# Fitting a minibinder to peptide deformylase

The surface of interest on peptide deformylase from Faecalibaculum includes a cleft bordered by strands, loops and a helix. Beside it lie a nonpolar patch of methionine and valine and an edge bearing charged side chains.

Target sequence: MIRPICKDREVLQTPSRKAVKKDLRLARDLKDTLAAHPGCVGLAADMIGENVQMLAAEMMGVPVVMVNPVILMKKDPYVTEERCLSHDHTSTVTRYGVIEVEYRDDRWNRHRSRLEGLPAQIVQHEMDHFEGKLV

Starting minibinder, 91 residues: MFSLEDYENVYQSEEFRRFLRRFRRRYPRSFRFLHRRLLSSWEVEFERVRADGDIFYIIFFENGAIFILSVRRRRWAFIFPDGRVVRRRAR

Co-folded model of the target and the binder:
């Protein structure tokens, strides 16, 4: 189901809890909501009103859900500007050009992946939402 | 929600994103080869070229690699930075 984009700063500034298996009900909503916004490549669950550590991303033409992602390694820092639909301004952030991330997929299976470039930036942006950062 | 509207890169191109979705749907085995390389790339350039009654889709990787798909022949080639070439039927 496509969900309304949450712009409530109190929700967006609330840290997200770790997901449990029953939270997988949100995975379809995240993918459907992201697909409804062609200019966007990542979506954290807080943006649909759910403070749960779950994100969806379009990874070079592949929709991916990451549940409880953890960055195990990061390198090649750079500074960039990013835009989120939750507000009208860009944010200046430090990102890492290479990350290794461990997560569960939308079937609760564990994965470990190395991401570089834009795919890595997308995941880092959405993971900031888990900490309640307005990025 | 991460927006690319203000970014100057190929991933803002709806044509490129549509190509990737169509290619994955139509030729999933060949897409796995291409996708692996895209996930390790910072920038690519994407071109659609009409020549000799065919349509070619060309992706130029920042490391010098090139992917070329012939639509009419349903074949692709991948040219590595060191000059090695892989040629396959699109599947």
């Amino acid at each position: 189901m496509i969900r309304p984009i949450c712009k409530d700063r109190e929700v967006l500034q609330t840290p997200s809890r770790k997901a449990v298996k029953k939270d997988l009900r949100l995975a379809r909503d995240l993918k459907d909501t992201l697909a409804a916004h062609p200019g966007c490549v990542g979506l954290a669950a807080d943006m649909i009103g759910e403070n749960v550590q779950m994100l969806a991303a379009e990874m070079m033409g592949v929709p991916v859900v990451m549940v409880n992602p953890v960055i195990l390694m990061k390198k090649d820092p750079y500074v960039t500007e990013e835009r989120c639909l939750s507000h009208d301004h860009t944010s200046t952030v430090t990102r890492y050009g290479v990350i290794e991330v461990e997560y569960r997929d939308d079937r609760w299976n564990r994965h470990r992946s190395r991401l570089e470039g834009l795919p890595a930036q997308i995941v880092q942006h959405e993971m900031d939402h888990f900490e309640g950062k307005l990025v | 929600m991460f927006s690319l509207e203000d970014y100057e890169n190929v991933y803002q191109s709806e044509e490129f994103r549509r190509f990737l979705r169509r290619f994955r749907r139509r030729y999933p085995r060949s897409f796995r080869f291409l996708h692996r390389r895209l996930l390790s790339s910072w920038e690519v350039e994407f071109e659609r070229v009409r020549a000799d009654g065919d349509i070619f889709y060309i992706i130029f990787f920042e490391n010098g690699a090139i992917f070329i798909l012939s639509v009419r022949r349903r074949r692709w080639a991948f040219i590595f930075p060191d000059g090695r070439v892989v040629r396959r039927r699109a599947r």

All structures and binding outcomes described here come from computational prediction, and none has been measured. Each variant is made from the baseline, the best design so far, and compared with it. Replacements always refer to the binder.

## 1. S3D and H35R

Ser3 lies in the binder's N-terminal loop and His35 in its second helix. Neither has assignable contacts, because the starting design cannot be placed reliably on the target. The variant is predicted to bind worse. Its placement is also uncertain, so contacts offer no explanation, and the starting design remains the baseline.

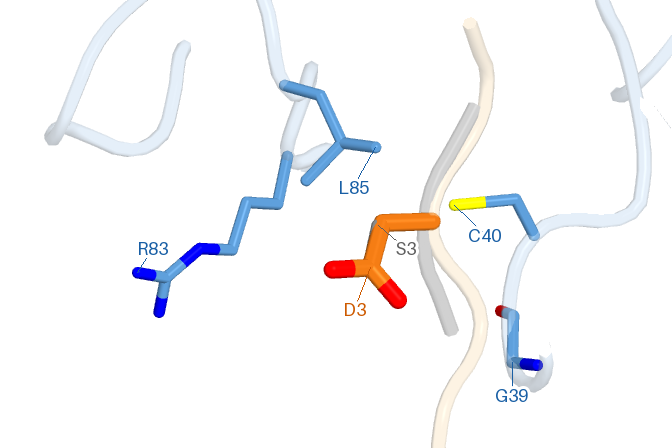
S3D near target Cys40 and Arg83, with the old side chain gray, the new one orange and target residues blue. Here and below, any dashes link polar atoms that lie close in one sampled model; some don't hold up in repeat predictions, and the text doesn't count them.

## 2. W42R

Loop residue Trp42, likewise without known partners, becomes arginine. Predicted binding is better, and W42R is carried forward. The binder now takes a defined position, with Arg42 lying against target Asp76 and forming salt bridges to Asp76 and Glu116. A positive charge probably anchors it at this acidic edge in a way that neutral tryptophan cannot.

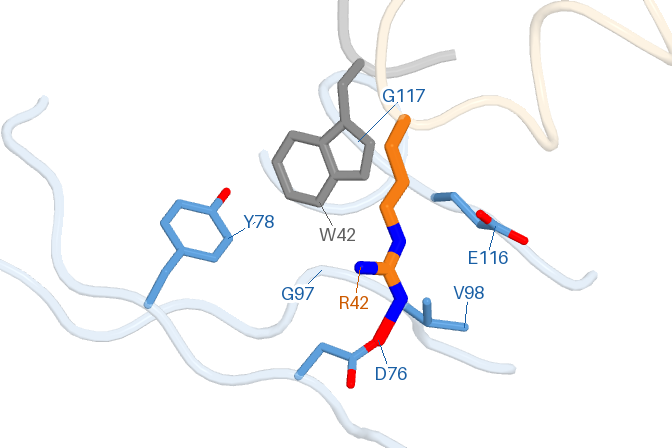
W42R beside target Asp76, Gly97 and Glu116.

## 3. R21Y and H35F

Arg21, in the first helix, forms a salt bridge with target Glu58. His35 hydrogen-bonds to the backbone of target Met59 and rests on Met60 and Val62. With both replaced, the design is expected to bind worse and has no dependable placement. Losing the charge or the polar ring could be responsible, and neither replacement is kept.

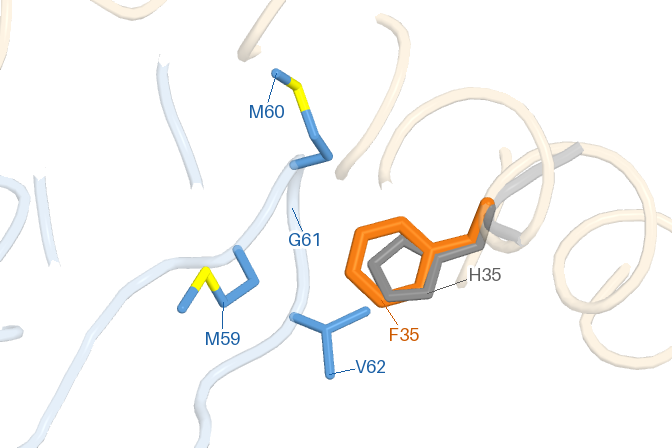
H35F with target Met59, Met60 and Val62.

## 4. Y7N and R21D

Loop residue Tyr7 only grazes target Glu81, while Arg21 pairs with target Glu58. This variant is predicted to bind worse, and its contacts are unresolved. Aspartate may repel the glutamate that arginine attracts, although the loss of the tyrosine ring could also matter.

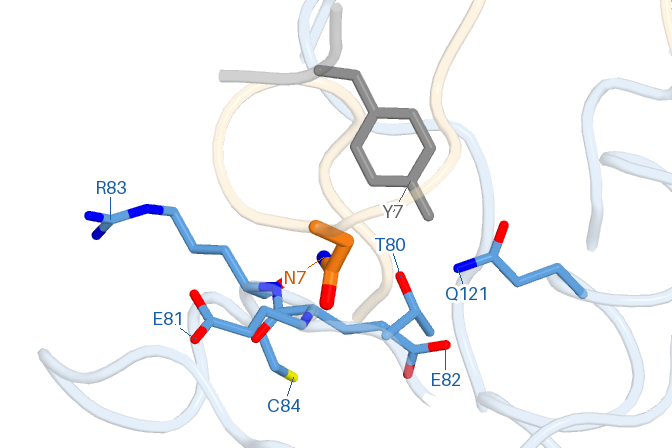
Y7N near target Thr80, Glu81 and Glu82.

## 5. L4F and F31L

Loop residue Leu4 touches target Val41 and Leu118 and shares a backbone hydrogen bond with Gly39. Phe31, in the second helix, leans on target Val62. Exchanging these side chains makes predicted binding far worse, leaving no clear docking position. Both sites stay nonpolar, so shape is the likely issue: crowding at position 4, a gap at 31, or both.

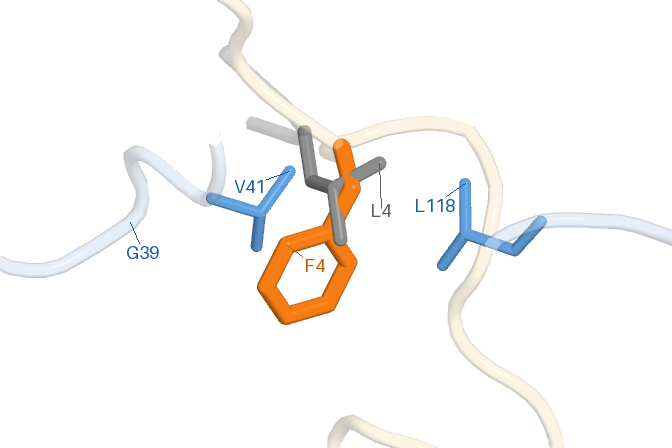
L4F among target Gly39, Val41 and Leu118.

## 6. H35L

Here the only residue replaced is His35, which meets the backbone of target Met59 as well as Met60 and Val62. The leucine variant is predicted to bind worse and cannot be positioned reliably. Hydrophobicity alone seems insufficient at this patch, which may prefer a flat, nitrogen-containing ring to a branched chain.

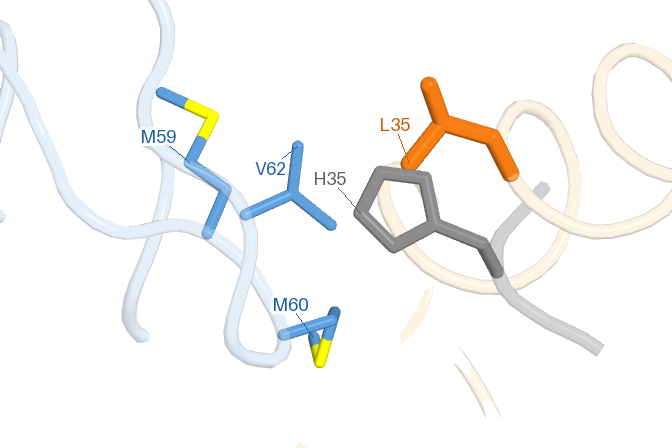
H35L facing target Met59, Met60 and Val62.

## 7. F2Y and Y7F

Phe2, in the N-terminal loop, sits in the cleft among target Val41, Glu82, Gln121, Ile122 and His125, while its backbone bonds to Val41, Gly42 and Glu126. Tyr7 brushes target Glu81. Adding a hydroxyl to one ring and removing it from the other gives worse predicted binding. New contacts cannot be assigned. The enclosed site at position 2 may accommodate a hydroxyl poorly, but that effect is not isolated.

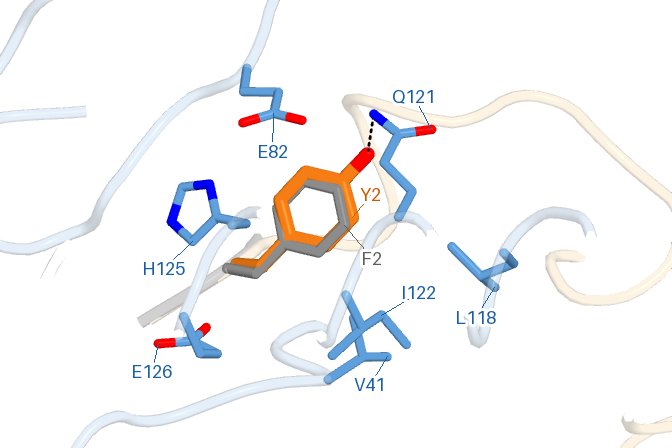
F2Y surrounded by target Val41, Ile122, His125 and Glu126.

## 8. M1N, Y7K and L38A

Met1 contacts target Ile5, Leu34, His37, Cys40, Leu43 and Leu85, and pairs with the Leu85 backbone. Tyr7 lies at the fringe by target Glu81, and Leu38 of the second helix covers target Met60. The combination is predicted to bind far worse, with no settled arrangement. Shortening two nonpolar side chains plausibly removes useful packing, and the added charge may contribute.

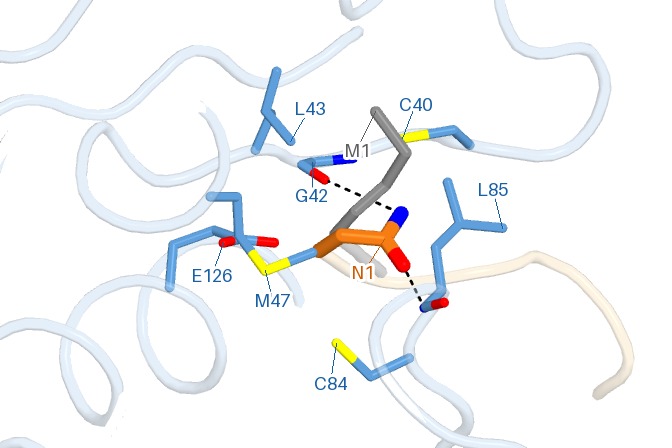
M1N near target Cys40, Leu43 and Leu85.

## 9. F2H, R24H and R42N

Phe2 fills the cleft, Arg24 of the first helix lies against target Val62, and Arg42 bridges target Asp76 and Glu116. Modelled binding is far worse, and the interface becomes uncertain. Asparagine cannot form those salt bridges, and histidine is smaller and more polar than phenylalanine, so several losses may add together.

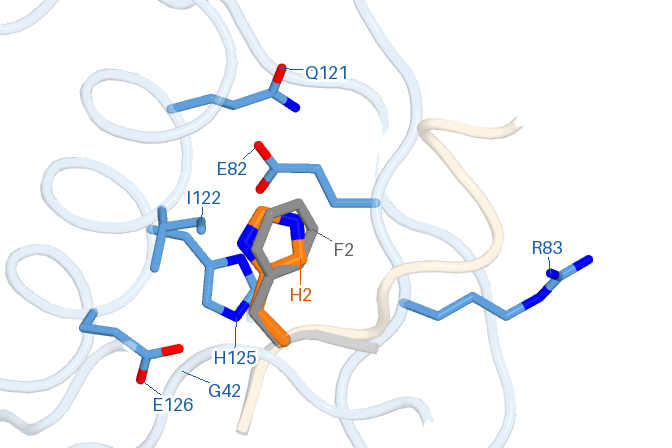
F2H with target Glu82, Ile122 and His125.

## 10. L39R

Leu39, in the second helix, nestles against target Met59 and Pro119 and makes a backbone hydrogen bond with Glu116. With this single replacement, the design is predicted to bind far worse. No trustworthy placement remains. The likely cause is a long, charged side chain entering a nonpolar site, where shedding its water is costly.

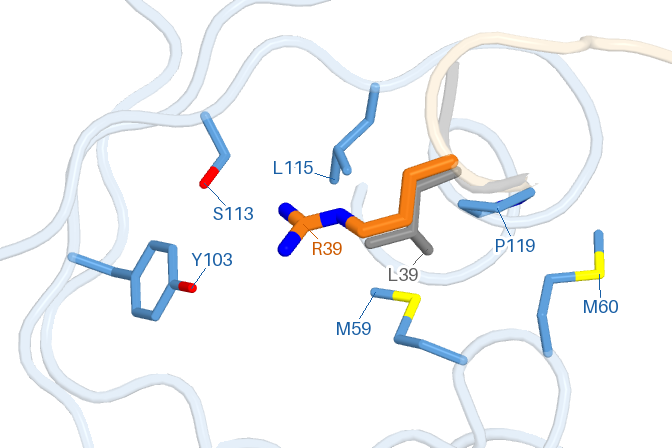
L39R near target Met59, Leu115 and Pro119.

## 11. Y11F and R42Y

Loop residue Tyr11 touches target Met60 and Leu118, while Arg42 holds the acidic edge. The prediction is for worse binding, without a defined interface. As with tryptophan at position 42, a neutral ring probably cannot substitute for the charge, though the missing hydroxyl at position 11 may also count.

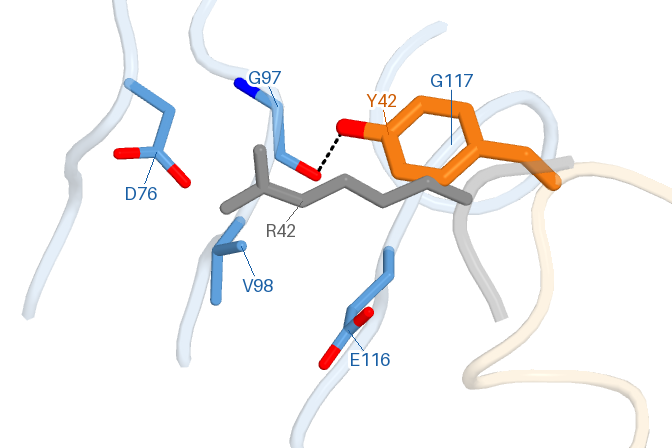
R42Y beside target Asp76 and Glu116.

## 12. Y11G, L39R and S40N

Tyr11 contacts target Met60 and Leu118, Leu39 contacts target Met59 and Pro119, and its helical neighbor Ser40 just reaches target Glu116. This variant is expected to bind far worse, and its position is unclear. L39R already causes a large predicted loss alone, so little can be inferred about the other two replacements.

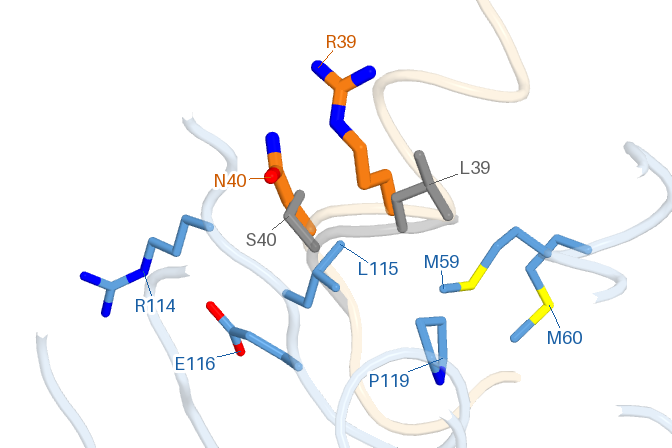
L39R and S40N with target Met59, Arg114, Glu116 and Pro119.

## 13. R50E

Arg50, in the binder's first strand, has no lasting contact with the target. Predicted binding is essentially unchanged. Glu50 also stays clear of the interface, which probably explains why the charge reversal is tolerated. The baseline still carries only W42R.

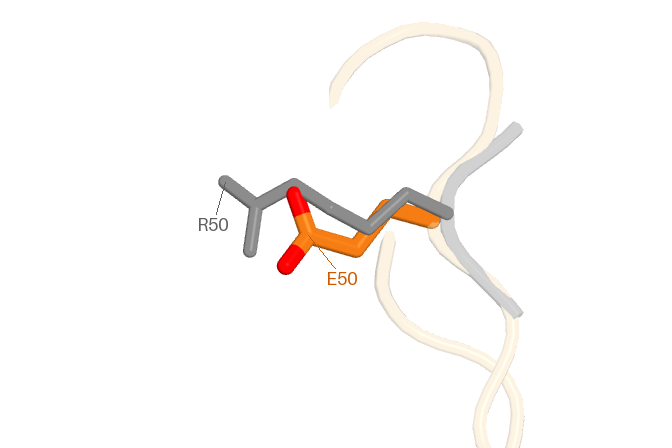
R50E, with no target residue near enough to show.

## 14. D6A, R24K and S40D

Loop residue Asp6 forms a salt bridge with target Arg83, Arg24 rests on target Val62, and Ser40 skims target Glu116. Together the replacements make predicted binding far worse, and no reliable contacts emerge. Possible causes are the lost salt bridge, altered packing by lysine, and repulsion between the new aspartate and Glu116.

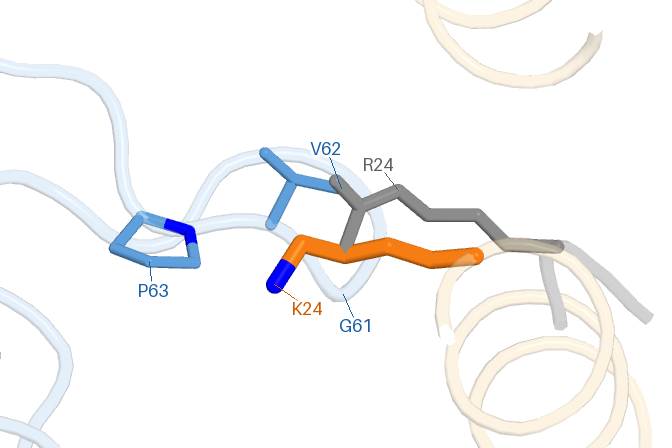
R24K next to target Gly61, Val62 and Pro63.

## 15. S3N and H35W

Ser3 touches target Arg83 and shares a backbone hydrogen bond with it. His35 bonds to the target's Met59 backbone and contacts Met60 and Val62. The variant is predicted to bind better and becomes the baseline.

Asn3 keeps the Arg83 contacts and adds target Cys40. Trp35 gives up the hydrogen bond but spreads across Met59, Met60 and Val62. Binder Phe16 and Arg17 also reach target Met60, with Arg17 touching Gly61 too. Tryptophan's broad ring may cover the patch more fully than leucine or phenylalanine can, although S3N could share the credit.

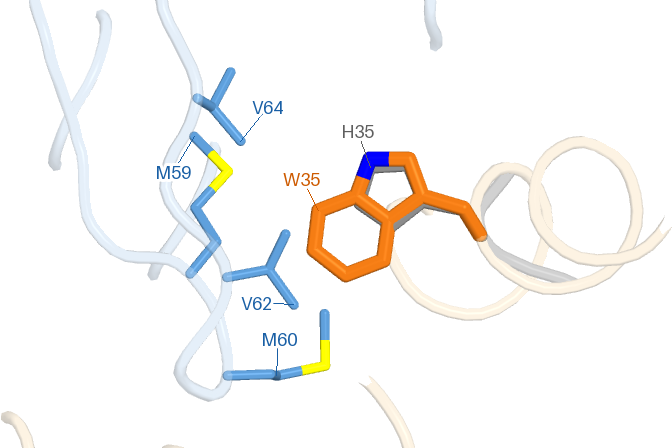
H35W against target Met59, Met60 and Val62.

## 16. M1Q, N9G and R36P

Met1 occupies the largely nonpolar recess around target Cys40, Leu43 and Leu85. Binder Asn9, in a loop, and Arg36, in the second helix, have no persistent target partners. This variant is predicted to bind far better, and all three replacements are kept.

Gln1 leaves target Ile5, Leu34 and His37, retains Cys40, Leu43 and Leu85, and adds Met47 and Cys84. Its side chain hydrogen-bonds to the Leu85 backbone, while its own backbone bonds to target His125, Glu126 and His129. Nearby, Phe2 gains target Leu118, and Asp6 gains target Glu82 and a bond to the Arg83 backbone. Asn3 loses its packing and its backbone pairing with Arg83.

Glutamine, longer than asparagine, may have the reach and polarity to reseat the N-terminus. Gly9 and Pro36 make no steady contacts but could reshape the chain, so the gain cannot be assigned to M1Q alone.

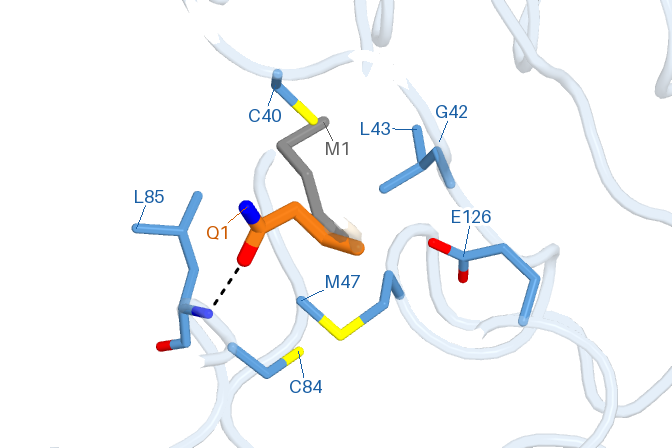
M1Q among target Cys40, Met47, Cys84, Leu85 and Glu126.

## What this target wants from a binder

The best design overall is variant 16, carrying M1Q, S3N, N9G, H35W, R36P and W42R. It has a confidently modelled interface and is predicted to bind far better than the start.

Final sequence: QFNLEDYEGVYQSEEFRRFLRRFRRRYPRSFRFLWPRLLSSREVEFERVRADGDIFYIIFFENGAIFILSVRRRRWAFIFPDGRVVRRRAR

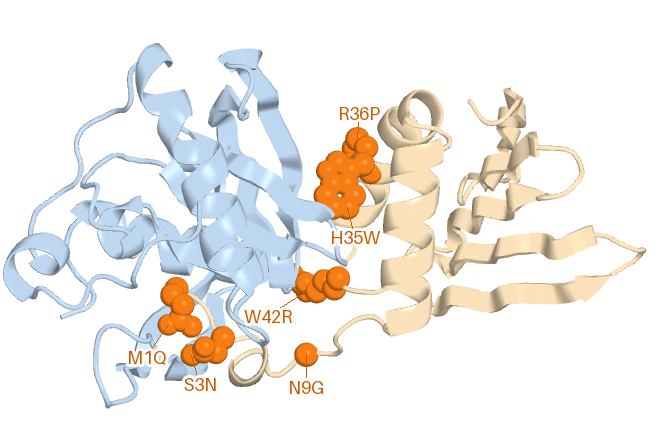
The final complex, with the target pale blue, the binder pale orange and side chains that differ from the start as orange spheres.

The predictions favor a binder whose N-terminus enters the cleft and makes backbone hydrogen bonds there, with a long, neutral amide at position 1 and a nonpolar ring at position 2. Outside the cleft, they favor a broad aromatic side chain at 35 over target Met59, Met60 and Val62, leucine at 39 against target Met59 and Pro119, and a positive charge at 42 beside target Asp76.

Single replacements argue against arginine at 39 and leucine at 35. Combined replacements suggest, less firmly, preserving the packing of binder Leu4, Tyr11, Arg24, Phe31 and Leu38, keeping Asp6 and Arg21, and avoiding a polar ring at 2 or a neutral side chain at 42.